Nanobody variants against the exodeoxyribonuclease 7 small subunit

Target, exodeoxyribonuclease 7 small subunit: MSEEQPTFEENLATLETIVAQLEQGDIPLEQALTQFQKGVALSKELQTTLQDAEKTLTTMMNDSDQEVAFETPQGGTGDAD

Starting nanobody, numbered sequentially along the chain: QLQLVESGGGLVQAGGSLRLSCTASGFPLFLGWFRQGPGKEREFVASIAAAVPTTYYADSVKGRFTISRDNAKNTLYLQMNSLKSEDTAVYYCATLTGTESSPRTVEAYDYWGKGTRVTVSS

Predicted starting complex, target first:
């Protein structure tokens, strides 16, 4: 557990906080621009993390499907979807 | 502008309660309480997001301490119940205003108060 790197959940909470402060409209313009820039960067980072996780999961599922399809299903996990 | 002033520390018997306060202005992303016990490094206690109801607690204080804020008064609170001798420390208020997204990490906090001492006697 690294205290130097934020978790996905911590990054998400930070983004939610930024969005909420910007929606309130009380924040000075210069701070709002800084927070908006941070929010855009966090949104991109979170999106990339999810895309990488989805790609990894898809690869693992394809390998499993190739093995199962060769041996024929017996009840259980025989679906192709 | 970002002035942090803690208050509410003192001497209390084990099992007792104290409420710490901190005035903090500006628009931080997170506000937090940290503590430093005798001969120990400064450690995370609790933090709260500035504009959404998300809170974090160290395992050692979960269920006993409650962090809250009143944005209209620019005030952060820490309600400490069921105090133990190991809670004896200098308690610091801090704000996270920079680019870090680590609300539980000492190094992520940019501005710090000078601390208020809490002593729990047995």
């Amino acid at each position: 557990m690294s205290e130097e790197q934020p978790t996905f959940e911590e990054n998400l909470a930070t983004l939610e906080t930024i969005v909420a402060q910007l929606e309130q409209g009380d924040i000075p313009l210069e701070q709002a621009l800084t927070q908006f820039q941070k929010g855009v960067a966090l949104s991109k980072e979170l999106q990339t993390t999810l895309q990488d996780a989805e790609k990894t999961l898809t690869t693992m599922m394809n390998d499993s499907d190739q093995e199962v399809a060769f041996e024929t299903p017996q009840g259980g996990t025989g679906d192709a979807d | 502008q970002l002035q942090l002033v803690e208050s509410g520390g003192g001497l209390v018997q084990a099992g007792g309660s104290l409420r710490l306060s901190c005035t903090a202005s500006g628009f931080p992303l997170f506000l937090g309480w940290f503590r430093q016990g005798p001969g120990k490094e400064r450690e995370f206690v609790a933090s709260i997001a500035a504009a959404v109801p998300t809170t974090y607690y160290a395992d050692s204080v979960k269920g006993r301490f409650t962090i809250s804020r009143d944005n209209a008064k620019n005030t952060l609170y820490l309600q400490m119940n069921s105090l133990k001798s190991e809670d004896t420390a200098v308690y610091y208020c801090a704000t996270l205003t920079g680019t870090e997204s680590s609300p539980r990490t000492v190094e992520a906090y940019d501005y710090w108060g000078k601390g208020t001492r809490v002593t729990v006697s047995s």

All structures and binding changes here were predicted by a computational model, and none was measured.

1. The first mutant combined P28S in CDR1 with A51F in CDR2. In the starting design, the initial reference, binder P28 made a backbone hydrogen bond to target Q21, and A51 rested against target T17. With these edits, the binder was predicted to bind more weakly. Its placement was too uncertain to read contacts from. Phenylalanine may have crowded the target helix, or losing proline may have loosened CDR1, but the effects could not be separated.

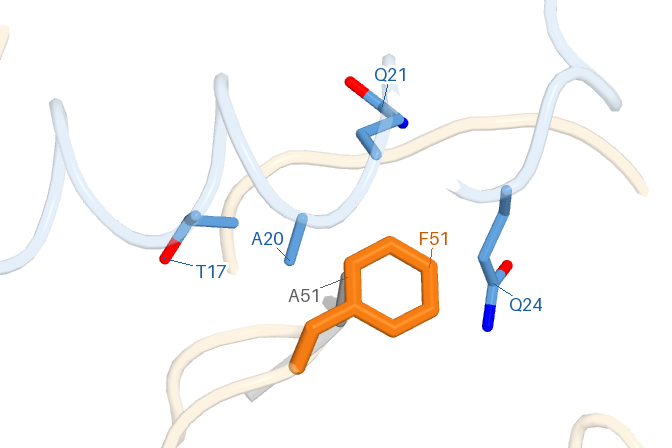
Binder edit A51F near target T17, A20, Q21 and Q24, with the old side chain gray, the new one orange and target residues blue. Dashes in these pictures mark polar contacts in a single prediction; the text follows the consensus of the predictions, so the two can differ.

2. Next came P28R with S101Q. Binder P28 had its backbone bond to target Q21, while S101 in CDR3 touched target P6, N11 and T14 and hydrogen-bonded to N11. Against the reference, the computed outcome was about flat. R28 kept the bond, which evidently did not require proline. Q101 lay against target E4 instead, and binder S102 gained a hydrogen bond to target E10. Binder T99 traded its bond to target K38 for contact with T14, and F27 left target D26 and P28. Gains and losses may have cancelled, and neither edit was kept.

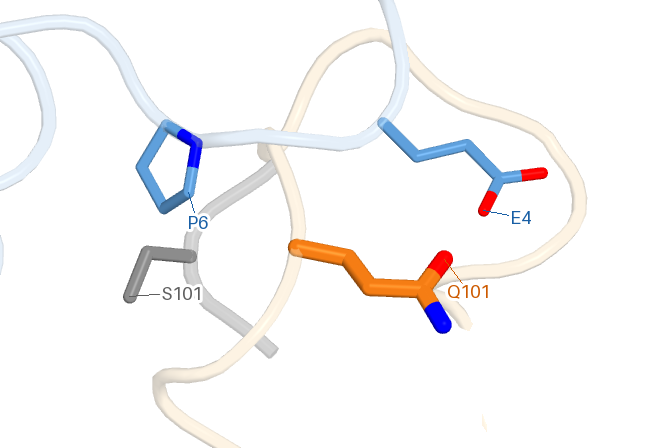
Binder edit S101Q near target E4 and P6, with the old binder overlaid on the new pose.

3. L29R replaced a CDR1 leucine that sat against target I18. The model rated it a likely setback and found no dependable binding arrangement. A long, charged arginine probably suited that hydrophobic spot on the helix poorly, and leucine stayed.

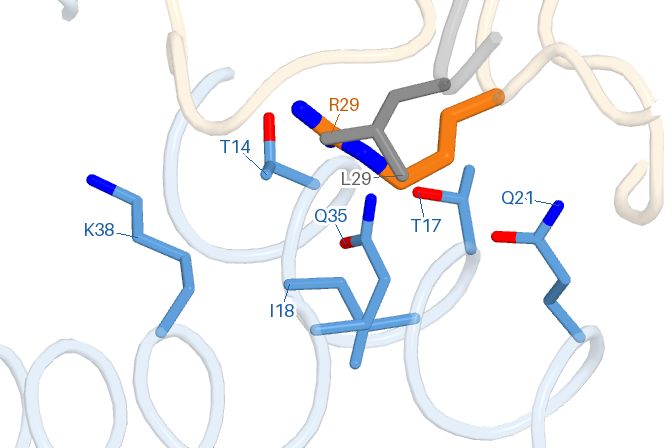
Binder edit L29R among target T14, T17, I18, Q21, Q35 and K38.

4. Let's talk about F27A with P103Y. Binder F27 covered target loop residues D26, I27 and P28 and made a backbone hydrogen bond to Q35, while binder P103 leaned on target E10. The pair hurt predicted binding and was dropped. No reliable complex emerged, so the cause could have been the ring lost from CDR1, the change to CDR3, or both.

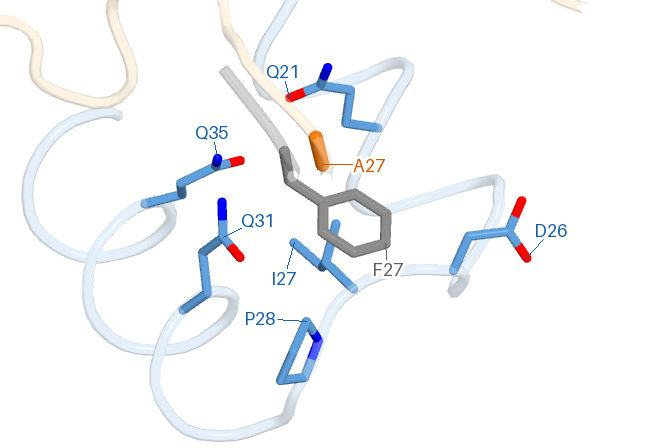
Binder edit F27A beside target Q21, D26, I27, P28, Q31 and Q35.

5. S101F replaced the serine that touched target P6, N11 and T14 and hydrogen-bonded to N11. Following this edit, the binder was predicted to bind far more strongly, and it became the reference. F101 settled against target E4, in the N-terminal tail. Binder S102 gained a backbone-to-backbone hydrogen bond with E4 and another bond to target E10, and the backbone bond to target K38 passed from binder T99 to T97. Glutamine had also reached E4 in mutant 2, without a net gain, so the flat ring may have been better at holding the tail where the backbones could pair.

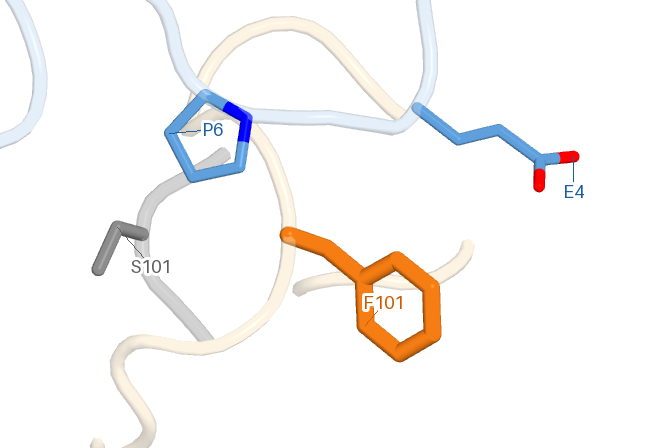
Binder edit S101F near target E4 and P6, with the old binder overlaid on the new pose.

6. F30W and F101Y changed two binder phenylalanines, which touched target T14 and E4 respectively. The prediction made this a likely improvement, and both edits were carried forward. W30 lay on target A13 and hydrogen-bonded to T14, while Y101 met target E3. Binder L29 also picked up target T14, and V52 picked up A13. Tryptophan offers a broader ring and an NH donor, a plausible match for adjacent alanine and threonine, though this mutant could not assign credit to either edit.

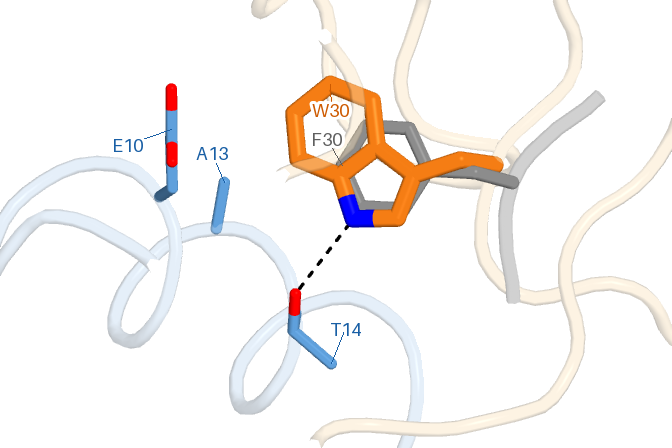
Binder edit F30W beside target E10, A13 and T14.

7. W30Q exchanged the indole on target A13 and T14 for a flexible amide. Compared with the reference, the computed outcome was strongly negative for binding, and tryptophan stayed. The model could not place this binder with confidence. Glutamine can also donate a hydrogen bond, so the large, rigid ring was probably what it failed to replace.

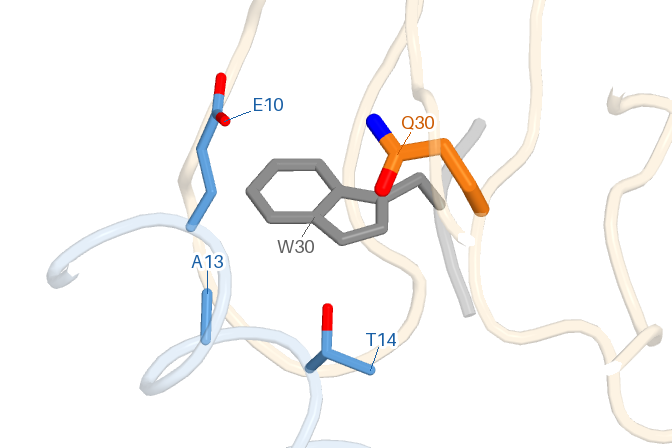
Binder edit W30Q beside target E10, A13 and T14.

8. Consider P103Y alone, at the CDR3 proline resting on target E10. It badly hurt predicted binding and was dropped. Y103 still touched E10 and even added a hydrogen bond to it, so the contacts did not explain the loss. Proline's restricted backbone may have been holding CDR3 in a useful shape.

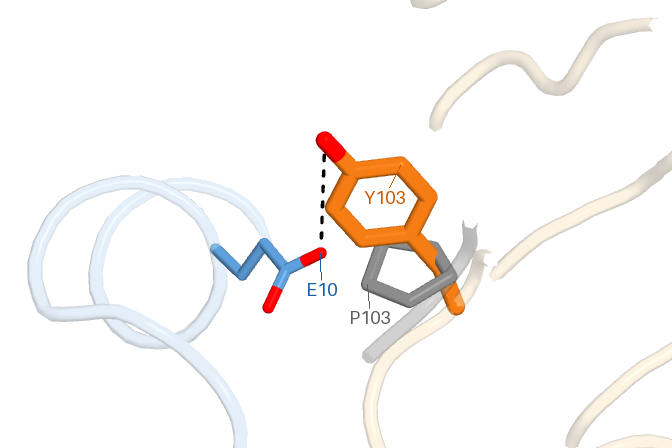
Binder edit P103Y next to target E10.

9. V52P altered a CDR2 valine lying across target A13 and E16. After this edit, the binder was expected to bind more weakly, so valine remained. P52 kept E16 but lost A13. Binder A51 exchanged its packing against target T17 for backbone hydrogen bonds, and L29 also reached T17. Proline probably reshaped the loop, with the new bonds failing to repay the lost nonpolar contact.

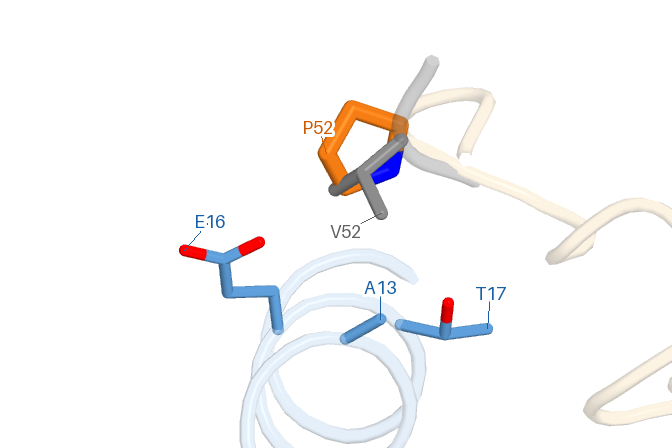
Binder edit V52P near target A13, E16 and T17.

10. L29N came with T97E. Binder L29 touched target T14 and I18, and T97 made a backbone hydrogen bond to target K38. By prediction the pair was likely a wash, and the reference stood. N29 kept T14, lost I18 and hydrogen-bonded to target Q35, while E97 preserved the backbone bond without forming a salt bridge. The new bond, or a negative charge near K38, may have offset the lost hydrophobic contact.

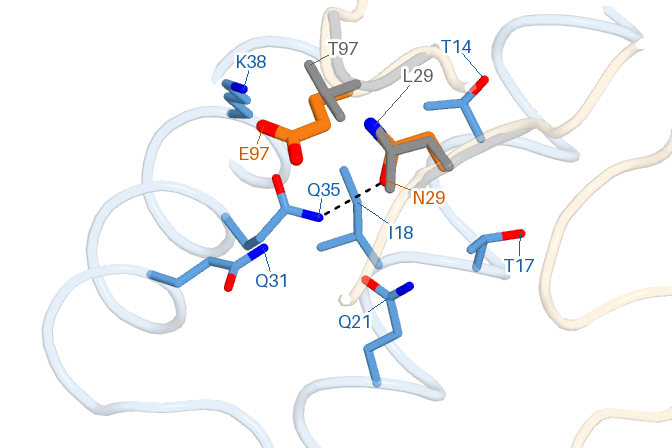
Binder edits L29N and T97E with target T14, T17, I18, Q21, Q31, Q35 and K38.

11. L29S shortened the same leucine on target T14 and I18. The computed result against the reference was negative for binding, and the edit was discarded. S29 only grazed target T14, T17, I18 and Q35, and binder T99 lost contact with target K38. Serine was probably too short either to fill leucine's space or to bond with Q35 as asparagine had.

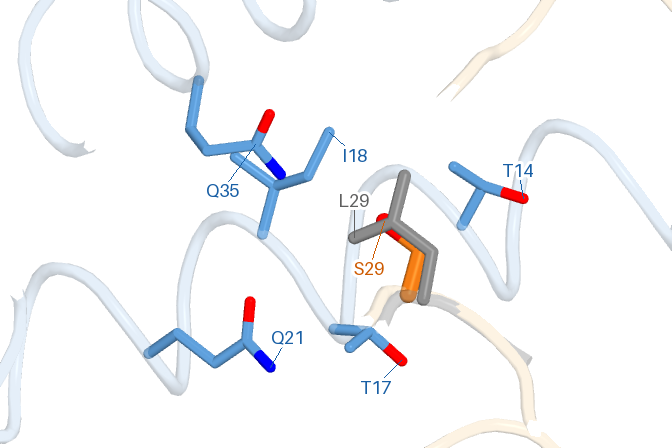
Binder edit L29S among target T14, T17, I18, Q21 and Q35.

12. Let's look at L96A with T105Y, both in CDR3. Binder L96 had no consistent contact with the target, and T105 touched target E4. Together the edits helped predicted binding, and this mutant became the reference. A96 likewise made no lasting contact, while Y105 spanned target E3 and E4. Wider coverage of the tail was one possible reason, and an indirect effect of alanine on loop shape was another.

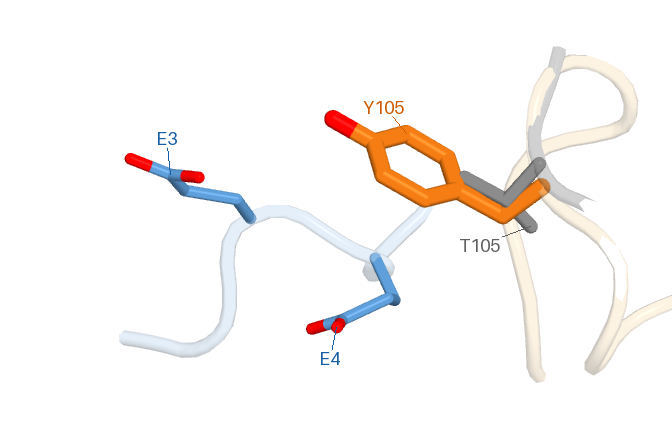
Binder edit T105Y beside target E3 and E4.

13. V52F enlarged the valine on target A13 and E16. With it, the binder was modelled to bind about as strongly as before, and the edit was not kept. F52 touched the same residues, and binder E107 came into contact with target E4. The site apparently had room for a ring but little to offer it.

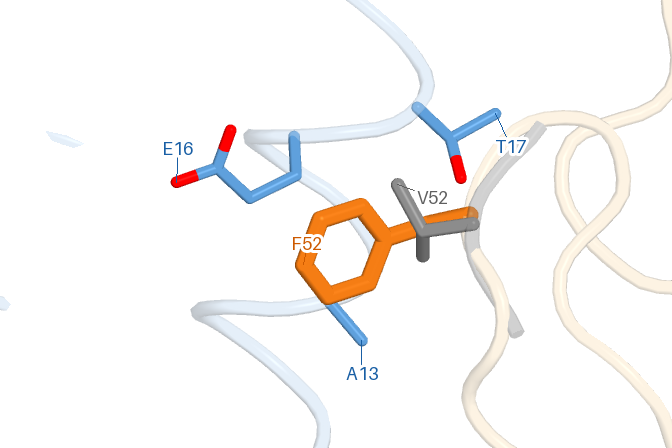
Binder edit V52F near target A13, E16 and T17.

14. Y105T was paired with E107A. Binder Y105 covered target E3 and E4, and E107 held a negative charge close to that of E4. Relative to the reference, computed binding was roughly flat, and neither edit was adopted. T105 touched only E4, which A107 scarcely reached. Either relief of charge repulsion balanced the loss of tyrosine, or neither change mattered much.

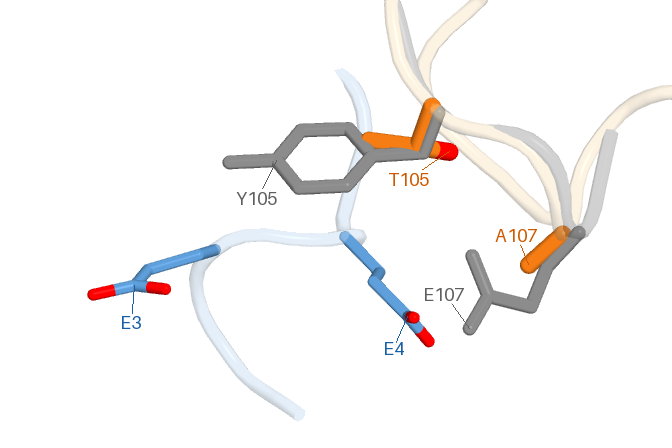
Binder edits Y105T and E107A beside target E3 and E4.

15. W30F came with Y56H. Binder W30 lay on target A13 and hydrogen-bonded to T14, while Y56 rested against target E10. The model marked the pair as a likely setback, leaving the reference unchanged. F30 only brushed target E10, A13 and T14, although H56 kept its E10 contact and added a hydrogen bond, and binder L29 gained target T17. Losing the indole seemed the likelier cause, in line with mutant 7, but histidine could have contributed.

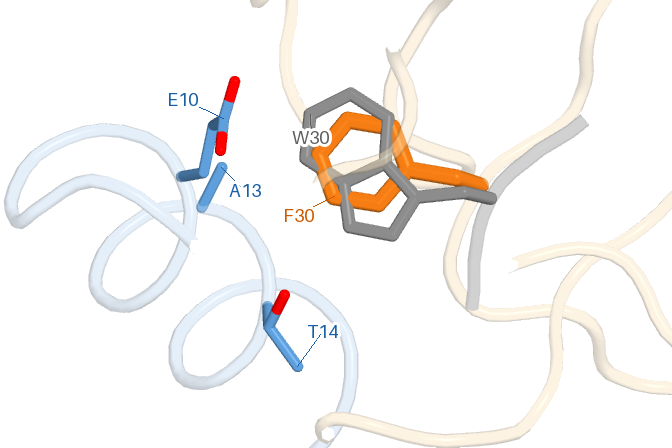
Binder edit W30F beside target E10, A13 and T14.

16. Now take E107A alone, which removed the binder's negative charge near target E4. It left predicted binding essentially unchanged and was not kept. A107 hardly met E4, and any repulsion had apparently cost little. Read with mutant 14, this suggested that Y105 was dispensable too, and that L96A may have contributed to the gain in mutant 12, though it was never tested alone.

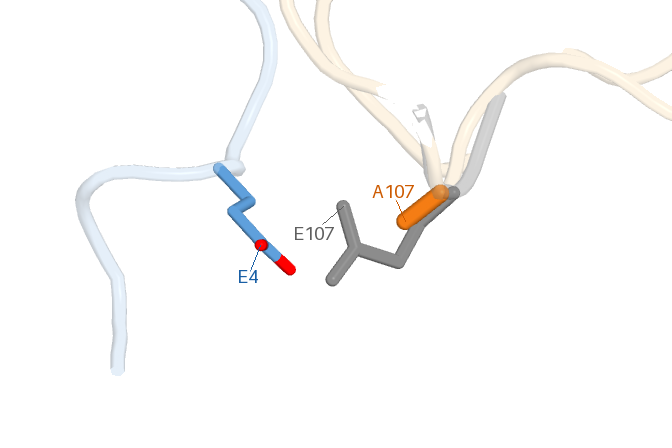
Binder edit E107A next to target E4.

The best design overall was mutant 12, which differed from the start by F30W, L96A, S101Y and T105Y. It was predicted to bind far better than the start, with moderate confidence in the modelled interface.

Its sequence: QLQLVESGGGLVQAGGSLRLSCTASGFPLWLGWFRQGPGKEREFVASIAAAVPTTYYADSVKGRFTISRDNAKNTLYLQMNSLKSEDTAVYYCATATGTEYSPRYVEAYDYWGKGTRVTVSS

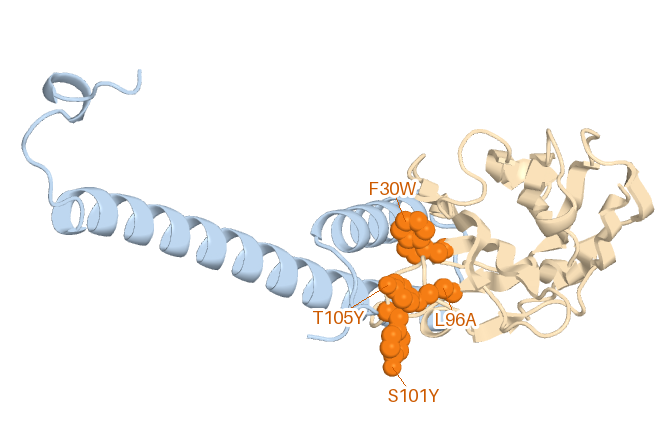
The whole final complex, with the target pale blue, the binder pale orange and the side chains that differ from the start as orange spheres.

For this target, the predictions favored nonpolar cover along the helix face bearing A13, T14, T17 and I18. That meant tryptophan at binder position 30, supplying both a broad ring and a hydrogen bond, leucine at 29, and valine or phenylalanine at 52. Asparagine at 29 was tolerated alongside T97E. Binder F27 covered the target's D26 to P28 loop and A51 sat against T17, though both were only changed together with other positions.

In CDR3, the predictions favored an aromatic residue at 101 against the target's N-terminal tail, and proline at 103. Binder Y56, S102, P103 and R104 surrounded target E10, with R104 supplying a salt bridge, while T97 and T99 held target K38. A96 and Y105 were favored as a pair, and the charge at 107 mattered little. The edits to avoid were above all W30Q and P103Y, followed by arginine or serine at 29 and proline at 52. An added hydrogen bond was no guarantee of better predicted binding, particularly when it came with adding or removing a loop proline.